# A nanobody against archaeal uridylate kinase

A glutamate on one of the target's helices sits among side chains from all three binding loops of the starting nanobody. The target is an archaeal uridylate kinase, the enzyme that phosphorylates UMP. Every structure and binding effect described here is a computed estimate that experiments would have to confirm.

Target sequence: MITVLSVGGSLINKENGIDTEFLKGIAKILKADDRQFGIVTGGGWTARQTANSVRAKGGSEFEADEEAIKETWKNAKLLVDALRAAKINVYPKVAKDFTEAGNAAKPGKYKIVVMGGTIPGITTDTDSVLLAEKLGAKRLINISNVDAIYDSNPKTNPNARKFDRMTYDELIALANSSDKRTAGTNFVFDMLACKLAARSKIELFFIGGQEANVLNEIKNAIEGTRIKGTVVGEANYNQTPEASS

Starting nanobody: QVQLQESGGGLVQAGGSLRLSCTVSGRTSDIYALGWFRQAAGKGREFVAAMNANIPVTYHTDSVKGRFTISKDSAKNTMYLQMNSLKPEDTAVYYCAHLRTGFRYGRASAYDNWGQGTQVTVSS

Computed backbone of the complex, before any changes:
Amino acid sequence: MITVLSVGGSLINKENGIDTEFLKGIAKILKADDRQFGIVTGGGWTARQTANSVRAKGGSEFEADEEAIKETWKNAKLLVDALRAAKINVYPKVAKDFTEAGNAAKPGKYKIVVMGGTIPGITTDTDSVLLAEKLGAKRLINISNVDAIYDSNPKTNPNARKFDRMTYDELIALANSSDKRTAGTNFVFDMLACKLAARSKIELFFIGGQEANVLNEIKNAIEGTRIKGTVVGEANYNQTPEASS
Amino acid sequence: QVQLQESGGGLVQAGGSLRLSCTVSGRTSDIYALGWFRQAAGKGREFVAAMNANIPVTYHTDSVKGRFTISKDSAKNTMYLQMNSLKPEDTAVYYCAHLRTGFRYGRASAYDNWGQGTQVTVSS
């Protein structure tokens, strides 16, 4: 069974440089696990600076995305290099598209395949769900600066309610709110990613990369055990009637 | 703690309509979701419909989809089940219940608090 990880670029490429300890920690966890993995890395700080530079020069949003995608590839390469340094059987290149990634993940080939962004106009979260669909993965683990999904912004509402578990319909409804910054403000999983996960029934694990125990949280999510963040899956409402107690 | 009270049950002919009410009191800020279950004589509790307290999402079991509509009036702390095109197999005691957490809308064992129930009888 293949598991897909969506690794926020800010976890790799921080303003003060590359987080080599995070890269080593991830490699250790994946090396110790017998599963295959697909991984998509985001852009982080450098992708934002690059996109802003393109816009400042009069470039289109499409062109800004094209350059930002190249920054995601740099983060993906850093991860590939860390996995190779750990002697993991990783596909030695950043896979450029889902066909290349699918071929690398065929039985008996590579334990791990890594991608960055693919197409201007979609997020690396969407890329990670598409990779999960392509590889037949039923679990996607999102590691970002957002620790869970909330019903309102916990920074401005101390009574914001954390969701331990959600349905796909709840996730989609939250993503559809008229004020994205008000509803689900600590979580950015775009509408396309939500709908693709729902159609393929991919179980989503949302983990905060700033947690002191982030590596244990990743391990728990890979195993499908309890995490501190949010799990999204199918609603369970067409069951045989239960006996009264 | 959350307290629940059903009303609006009764006897109705097949094809008729009823509206059930579930009045909620106590710590209403703790409500994640509310659901309707029904229990026919000699059977377990069957999921009917549910709604999330804060997100505009509702669920209906397949056998009532299109006939039953769940809604709420937050000002009155009341949840409703509008039941149209009633059939004899809809005859049951209907319970409202509080789901404190999670995504298991259809599992009676996931609900923390229950009302006393209201009888709905649909004659053929």

Numbering is sequential along each chain, with no antibody scheme. The glutamate is the target's Glu170, flanked by Phe163 on a neighboring loop and Thr167 on a strand. Another target loop, including Ala235, Asn236 and Tyr237, meets the nanobody's CDR3 and framework. Each mutant is made from, and compared with, the best design so far, called the template.

## Around the helix

The first mutant is A33Y+N52S. The binder's Ala33, in CDR1, has no steady target contact, while Asn52, in CDR2, hydrogen-bonds to the target's Glu170. Predicted affinity increases, and the mutant becomes the template. Tyr33 packs against Glu170 and hydrogen-bonds to it, whereas Ser52 only grazes it. A tyrosine can plausibly reach a carboxylate that alanine cannot, though this pair does not separate the two contributions.

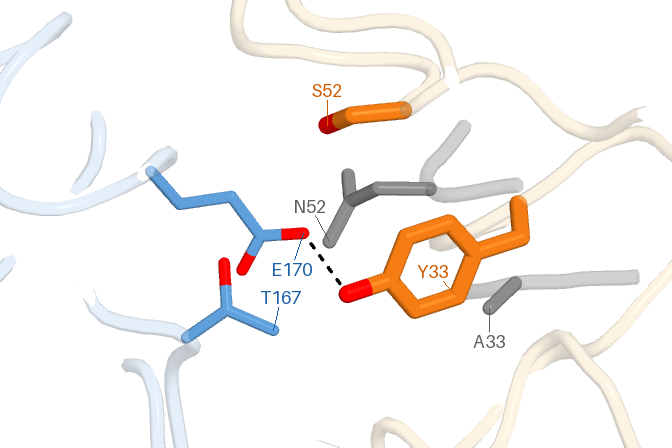
A33Y+N52S is shown near the target's Thr167 and Glu170, with old side chains in gray, new ones in orange and target residues in blue. Each close-up shows one of several predicted models, with close polar atoms joined by dashes; the text goes by what most predictions agree on, which may be fewer bonds.

I55F+Y59D changes two CDR2 residues: Ile55 rests on the target's Phe163 and Glu170, and Tyr59 hydrogen-bonds to Thr167 and Glu170. The mutant badly underperforms in silico and is dropped. The model cannot place it reliably, so there are no new contacts to read. Aspartate may be repelled by the acidic helix, or phenylalanine may fit poorly.

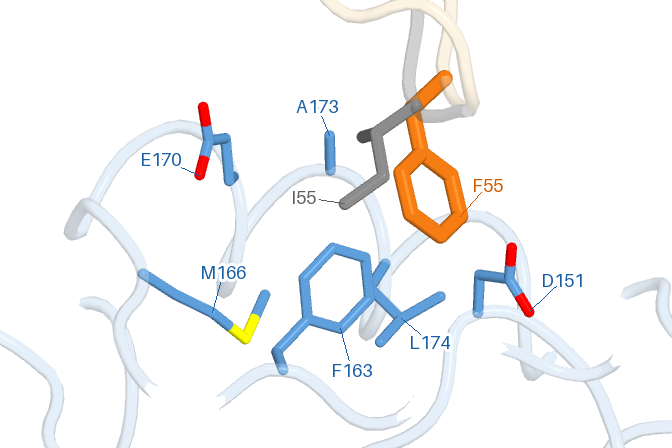
I55F, laid onto the template's pose, is shown with the target's Asp151, Phe163, Met166, Glu170, Ala173 and Leu174.

## CDR3 and the Asn236 loop

R107K replaces a CDR3 arginine that packs on the target's Tyr237 and hydrogen-bonds to the backbone of Asn236 and Tyr237. Predicted affinity is essentially unchanged, so the template stays. Lys107 keeps the packing without the hydrogen bonds, suggesting that those bonds add little.

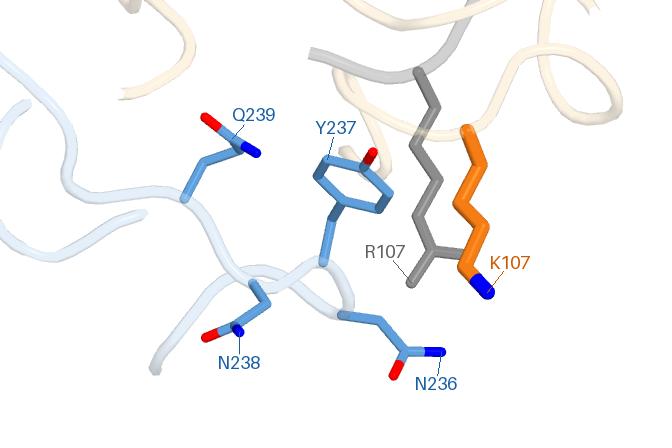
R107K is shown beside the target's Asn236, Tyr237, Asn238 and Gln239.

In S52N+R104N, both old residues are marginal contacts: Ser52 with the target's Glu170, and Arg104, in CDR3, with Asn236. This mutant outperforms the template in silico and replaces it. Asn52 packs on Glu170 and hydrogen-bonds to it, while Asn104 lies against Asn236 and bonds to its backbone. A short amide may suit that backbone better than a long, flexible arginine, but the gain belongs to the pair.

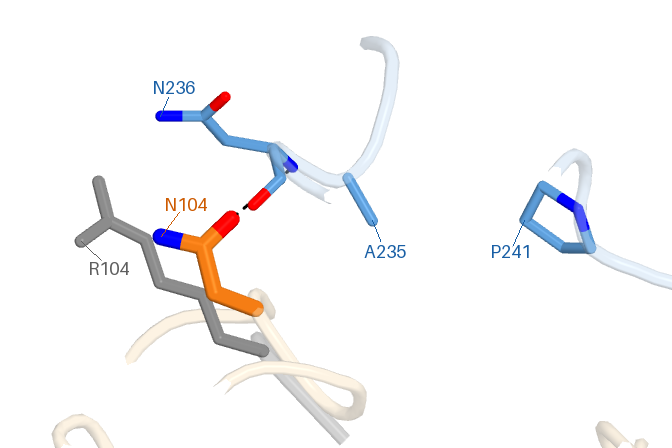
R104N is shown with the target's Ala235, Asn236 and Pro241.

## Between Phe163 and Glu170

Y32H alters a CDR1 tyrosine that packs on the target's Arg161 and Phe163 and hydrogen-bonds to Glu170 and the Arg165 backbone. Predicted affinity rises, and His32 is carried forward. Histidine keeps the packing but loses those hydrogen bonds, while new ones appear elsewhere, including one from the binder's Asn54 to the target's Asp151. The smaller ring may let the loops settle better, although the contacts offer no clear explanation.

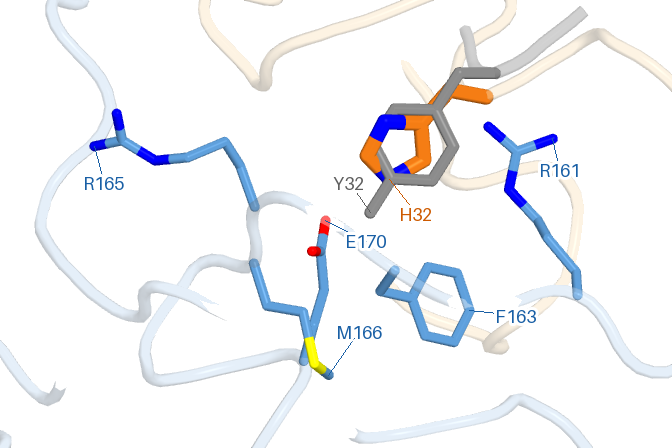
Y32H is shown among the target's Arg161, Phe163, Arg165, Met166 and Glu170.

N52S now comes alone, removing the asparagine that packs on and hydrogen-bonds to the target's Glu170. The result is an increase in predicted affinity and a new template. Ser52 hydrogen-bonds to Glu170 this time, and the binder's His32 gains both packing and a hydrogen bond there. Serine may leave room for histidine to approach. Asn52 was part of an earlier gain, so either the preference depends on its neighbors or R104N drove that gain.

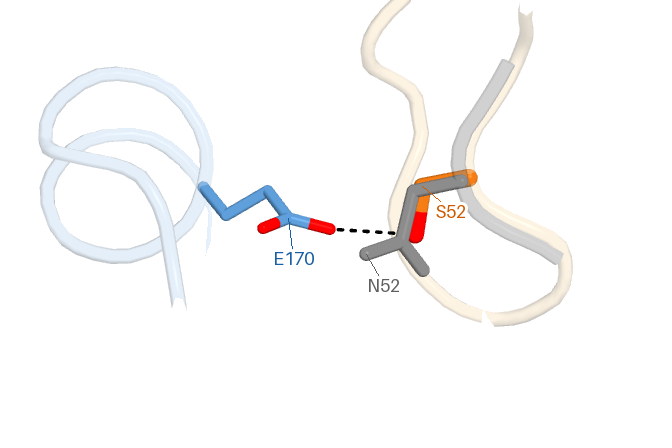
N52S is shown next to the target's Glu170.

## The Tyr237 side and the opposite rim

I31T+Y105I spans two loops. In CDR1, Ile31 hydrogen-bonds through its backbone to the target's Arg161; in CDR3, Tyr105 packs on Thr167, Ala235 and Tyr237. Predicted affinity decreases, and neither mutation is kept. Thr31 scarcely reaches Arg161, and Ile105 retains only the Tyr237 contact. Either loss could be responsible.

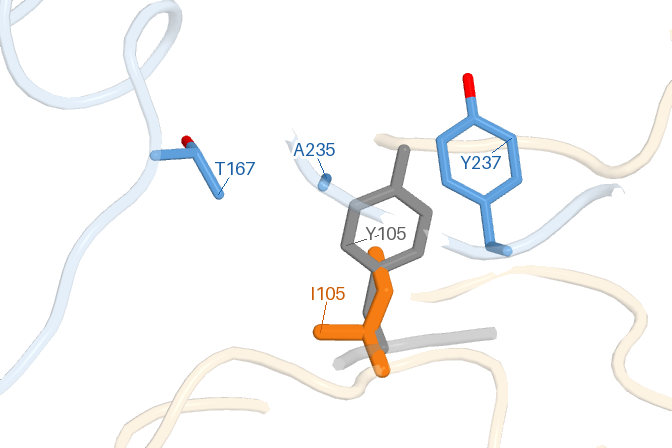
Y105I is shown with the target's Thr167, Ala235 and Tyr237.

N54Q+G106R changes CDR2's Asn54, which packs on and hydrogen-bonds to the target's Asp151, and CDR3's Gly106, which brushes Tyr237. The pair underperforms in silico and is set aside. Gln54 keeps the packing but loses the bond. Arg106 packs on Tyr237 while the binder's Tyr105 loses that contact, so the added bulk may simply displace a neighbor.

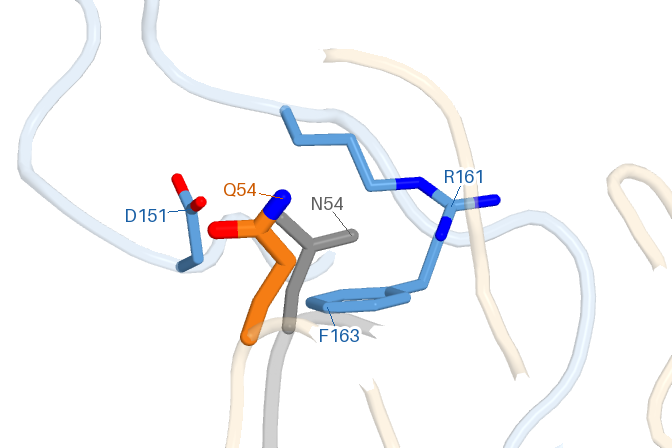
N54Q is shown near the target's Asp151, Arg161 and Phe163.

Y105L returns to the tyrosine lying on the target's Thr167, Ala235 and Tyr237. The mutant outperforms the template in silico and takes its place. Leu105 gives up that packing and makes a backbone-to-backbone hydrogen bond with Asn236, while the binder's Tyr59 gains packing and a hydrogen bond at Asp169. Tyr59 also did this in I31T+Y105I, so that shift alone does not ensure a gain. A nonpolar side chain of suitable shape may seat CDR3 better than tyrosine does.

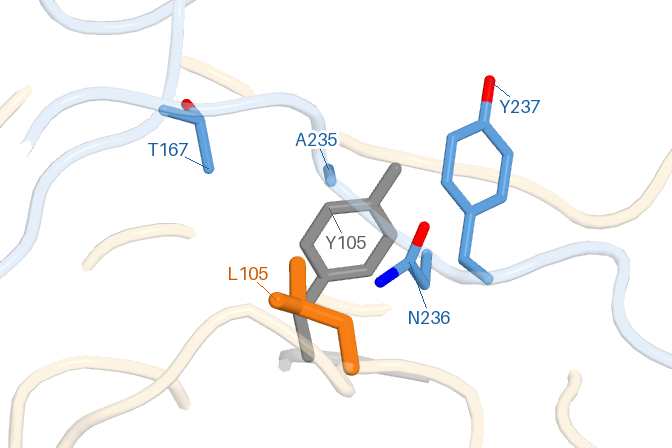
Y105L is shown with the target's Thr167, Ala235, Asn236 and Tyr237.

Next door, N104L replaces the asparagine that hydrogen-bonds to the target's Asn236. Predicted affinity falls, and Asn104 stays. Leucine is similar in size and packs against Asn236, but its side chain cannot hydrogen-bond, which suggests that the amide matters here.

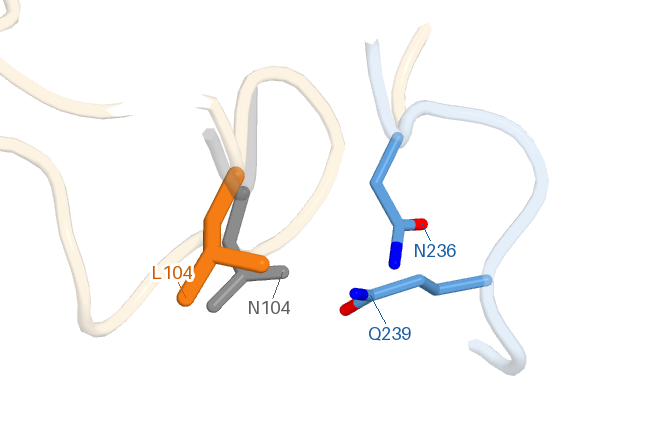
N104L is shown beside the target's Asn236 and Gln239.

## The Phe163 patch and the strand

I55E changes the CDR2 isoleucine resting on the target's Phe163 and Glu170. Predicted affinity drops sharply, and the mutant is discarded. No reliable binding pose emerges. The likely problem is a negative charge placed against both an aromatic ring and another carboxylate.

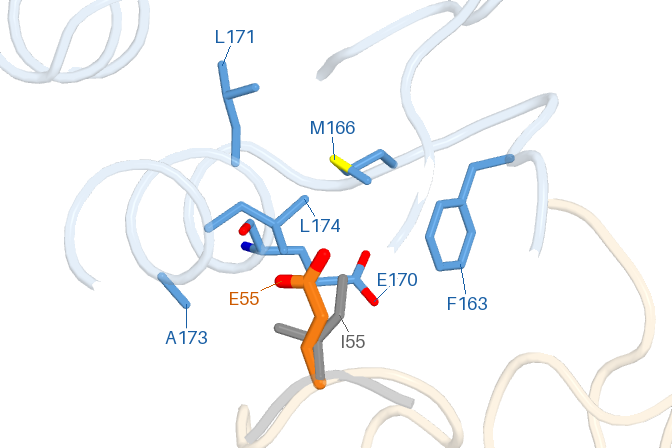
I55E, laid onto the template's pose, is shown with the target's Phe163, Met166, Glu170, Leu171, Ala173 and Leu174.

T101G removes a CDR3 side chain that only skims the target's Asp164 and Arg165. The mutant performs about as well as the template in silico and is not adopted. Gly101 has no steady target contact, and the threonine apparently had little to lose.

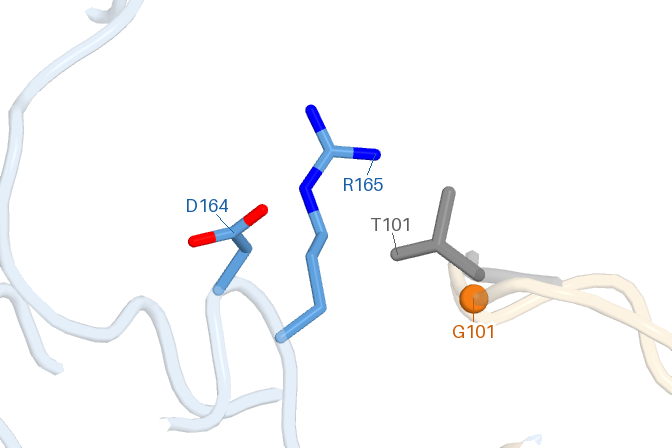
T101G is shown near the target's Asp164 and Arg165.

## The Asn236 backbone

G106Y replaces a glycine whose backbone, in the current template, hydrogen-bonds to that of the target's Asn236. It underperforms in silico, so glycine remains. Tyr106 packs on Ala235, Asn236 and Tyr237, but the backbone bond disappears, as do the contacts between the binder's Tyr59 and the target's Asp169. Glycine probably permits a close approach that a large side chain obstructs, which would also fit the result for N54Q+G106R.

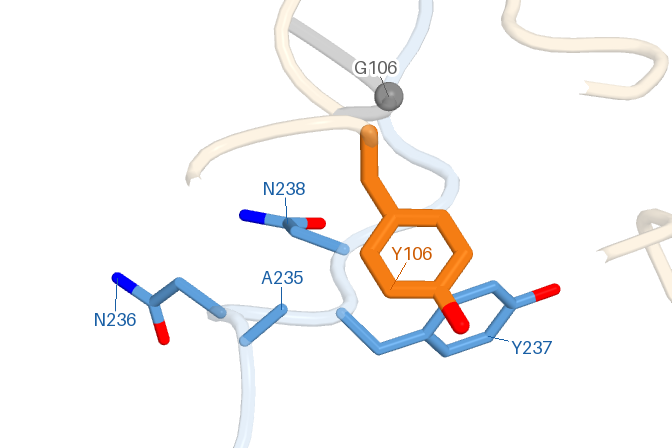
G106Y is shown with the target's Ala235, Asn236, Tyr237 and Asn238.

## The acidic face of the helix

V57A trims a CDR2 valine that packs on the target's Asp169 and Glu170. Predicted affinity decreases, and the valine is retained. Ala57 reaches only Glu170, and the binder's Tyr59 loses its hydrogen bond to Asp169. Even acidic residues offer carbon atoms to pack against, and valine seems to cover them better.

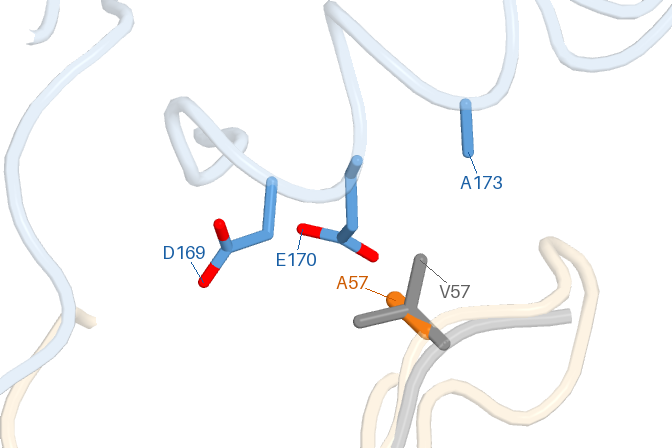
V57A is shown against the target's Asp169, Glu170 and Ala173.

Y33I changes the CDR1 tyrosine that packs on and hydrogen-bonds to the target's Glu170. The mutant underperforms in silico, leaving the template as it is. Ile33 hardly meets the glutamate. This single mutation supports the idea that tyrosine's reach and hydroxyl are useful here.

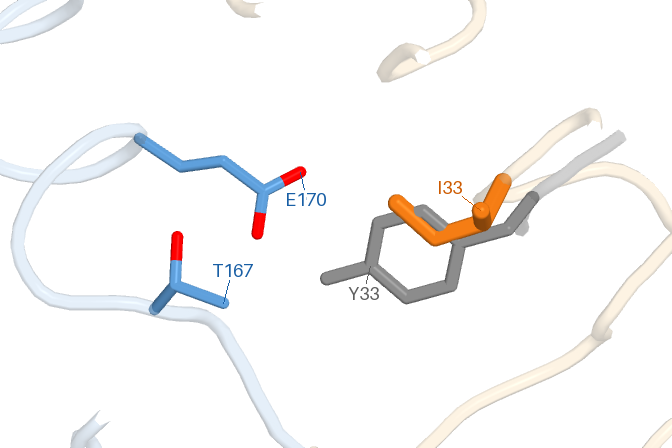
Y33I is shown with the target's Thr167 and Glu170.

## Beside Ala235

L105F replaces the leucine whose backbone hydrogen-bonds to that of the target's Asn236. Predicted affinity holds about level, and Leu105 is kept. Phe105 trades the bond for packing on Ala235 and Tyr237. A ring is therefore tolerated, which hints that tyrosine's drawback was its hydroxyl rather than its bulk.

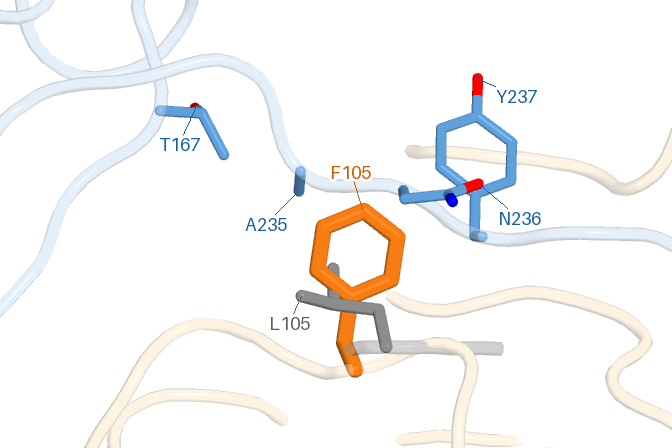
L105F is shown with the target's Thr167, Ala235, Asn236 and Tyr237.

## What the target asks of a binder

The best design carries Y32H+A33Y+N52S+R104N+Y105L. Its modelled interface is confident, and its predicted affinity is far higher than that of the starting nanobody.

Final nanobody: QVQLQESGGGLVQAGGSLRLSCTVSGRTSDIHYLGWFRQAAGKGREFVAAMSANIPVTYHTDSVKGRFTISKDSAKNTMYLQMNSLKPEDTAVYYCAHLRTGFNLGRASAYDNWGQGTQVTVSS

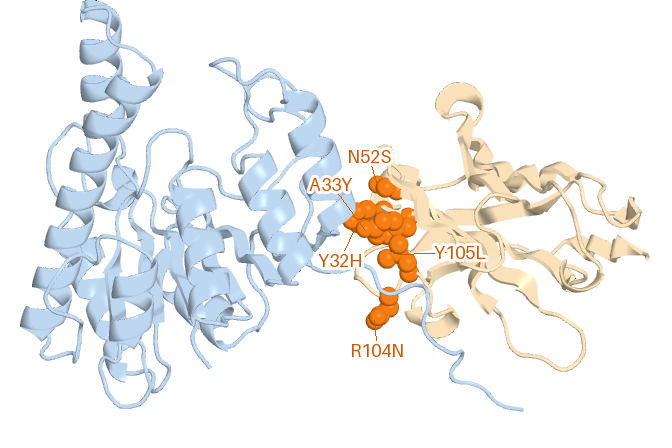
The final complex is shown with the target in pale blue, the binder in pale orange and the side chains that differ from the start as orange spheres.

The predictions favor surrounding the target's Glu170 with hydrogen-bond donors, here the binder's His32, Tyr33 and Ser52. Beside them, Ile55 and Val57 supply nonpolar packing over the target's Phe163, Glu170 and Asp169, and Tyr59 bonds to Thr167 and Asp169.

In CDR3, Phe103 lies across the target strands at Arg165 to Thr167 and Val231 to Gly233, although no mutant tests it. Along the target's Asn236, the predictions favor asparagine at binder position 104, leucine or phenylalanine at 105, and glycine at 106, with the backbone close enough to hydrogen-bond. Positions 101 and 107 tolerate the substitutions tried.

Above all, the predictions argue against a negative charge at binder position 55. They also disfavor trimming Val57, replacing Tyr33 or Asn104 with an aliphatic residue, and adding bulk at 106.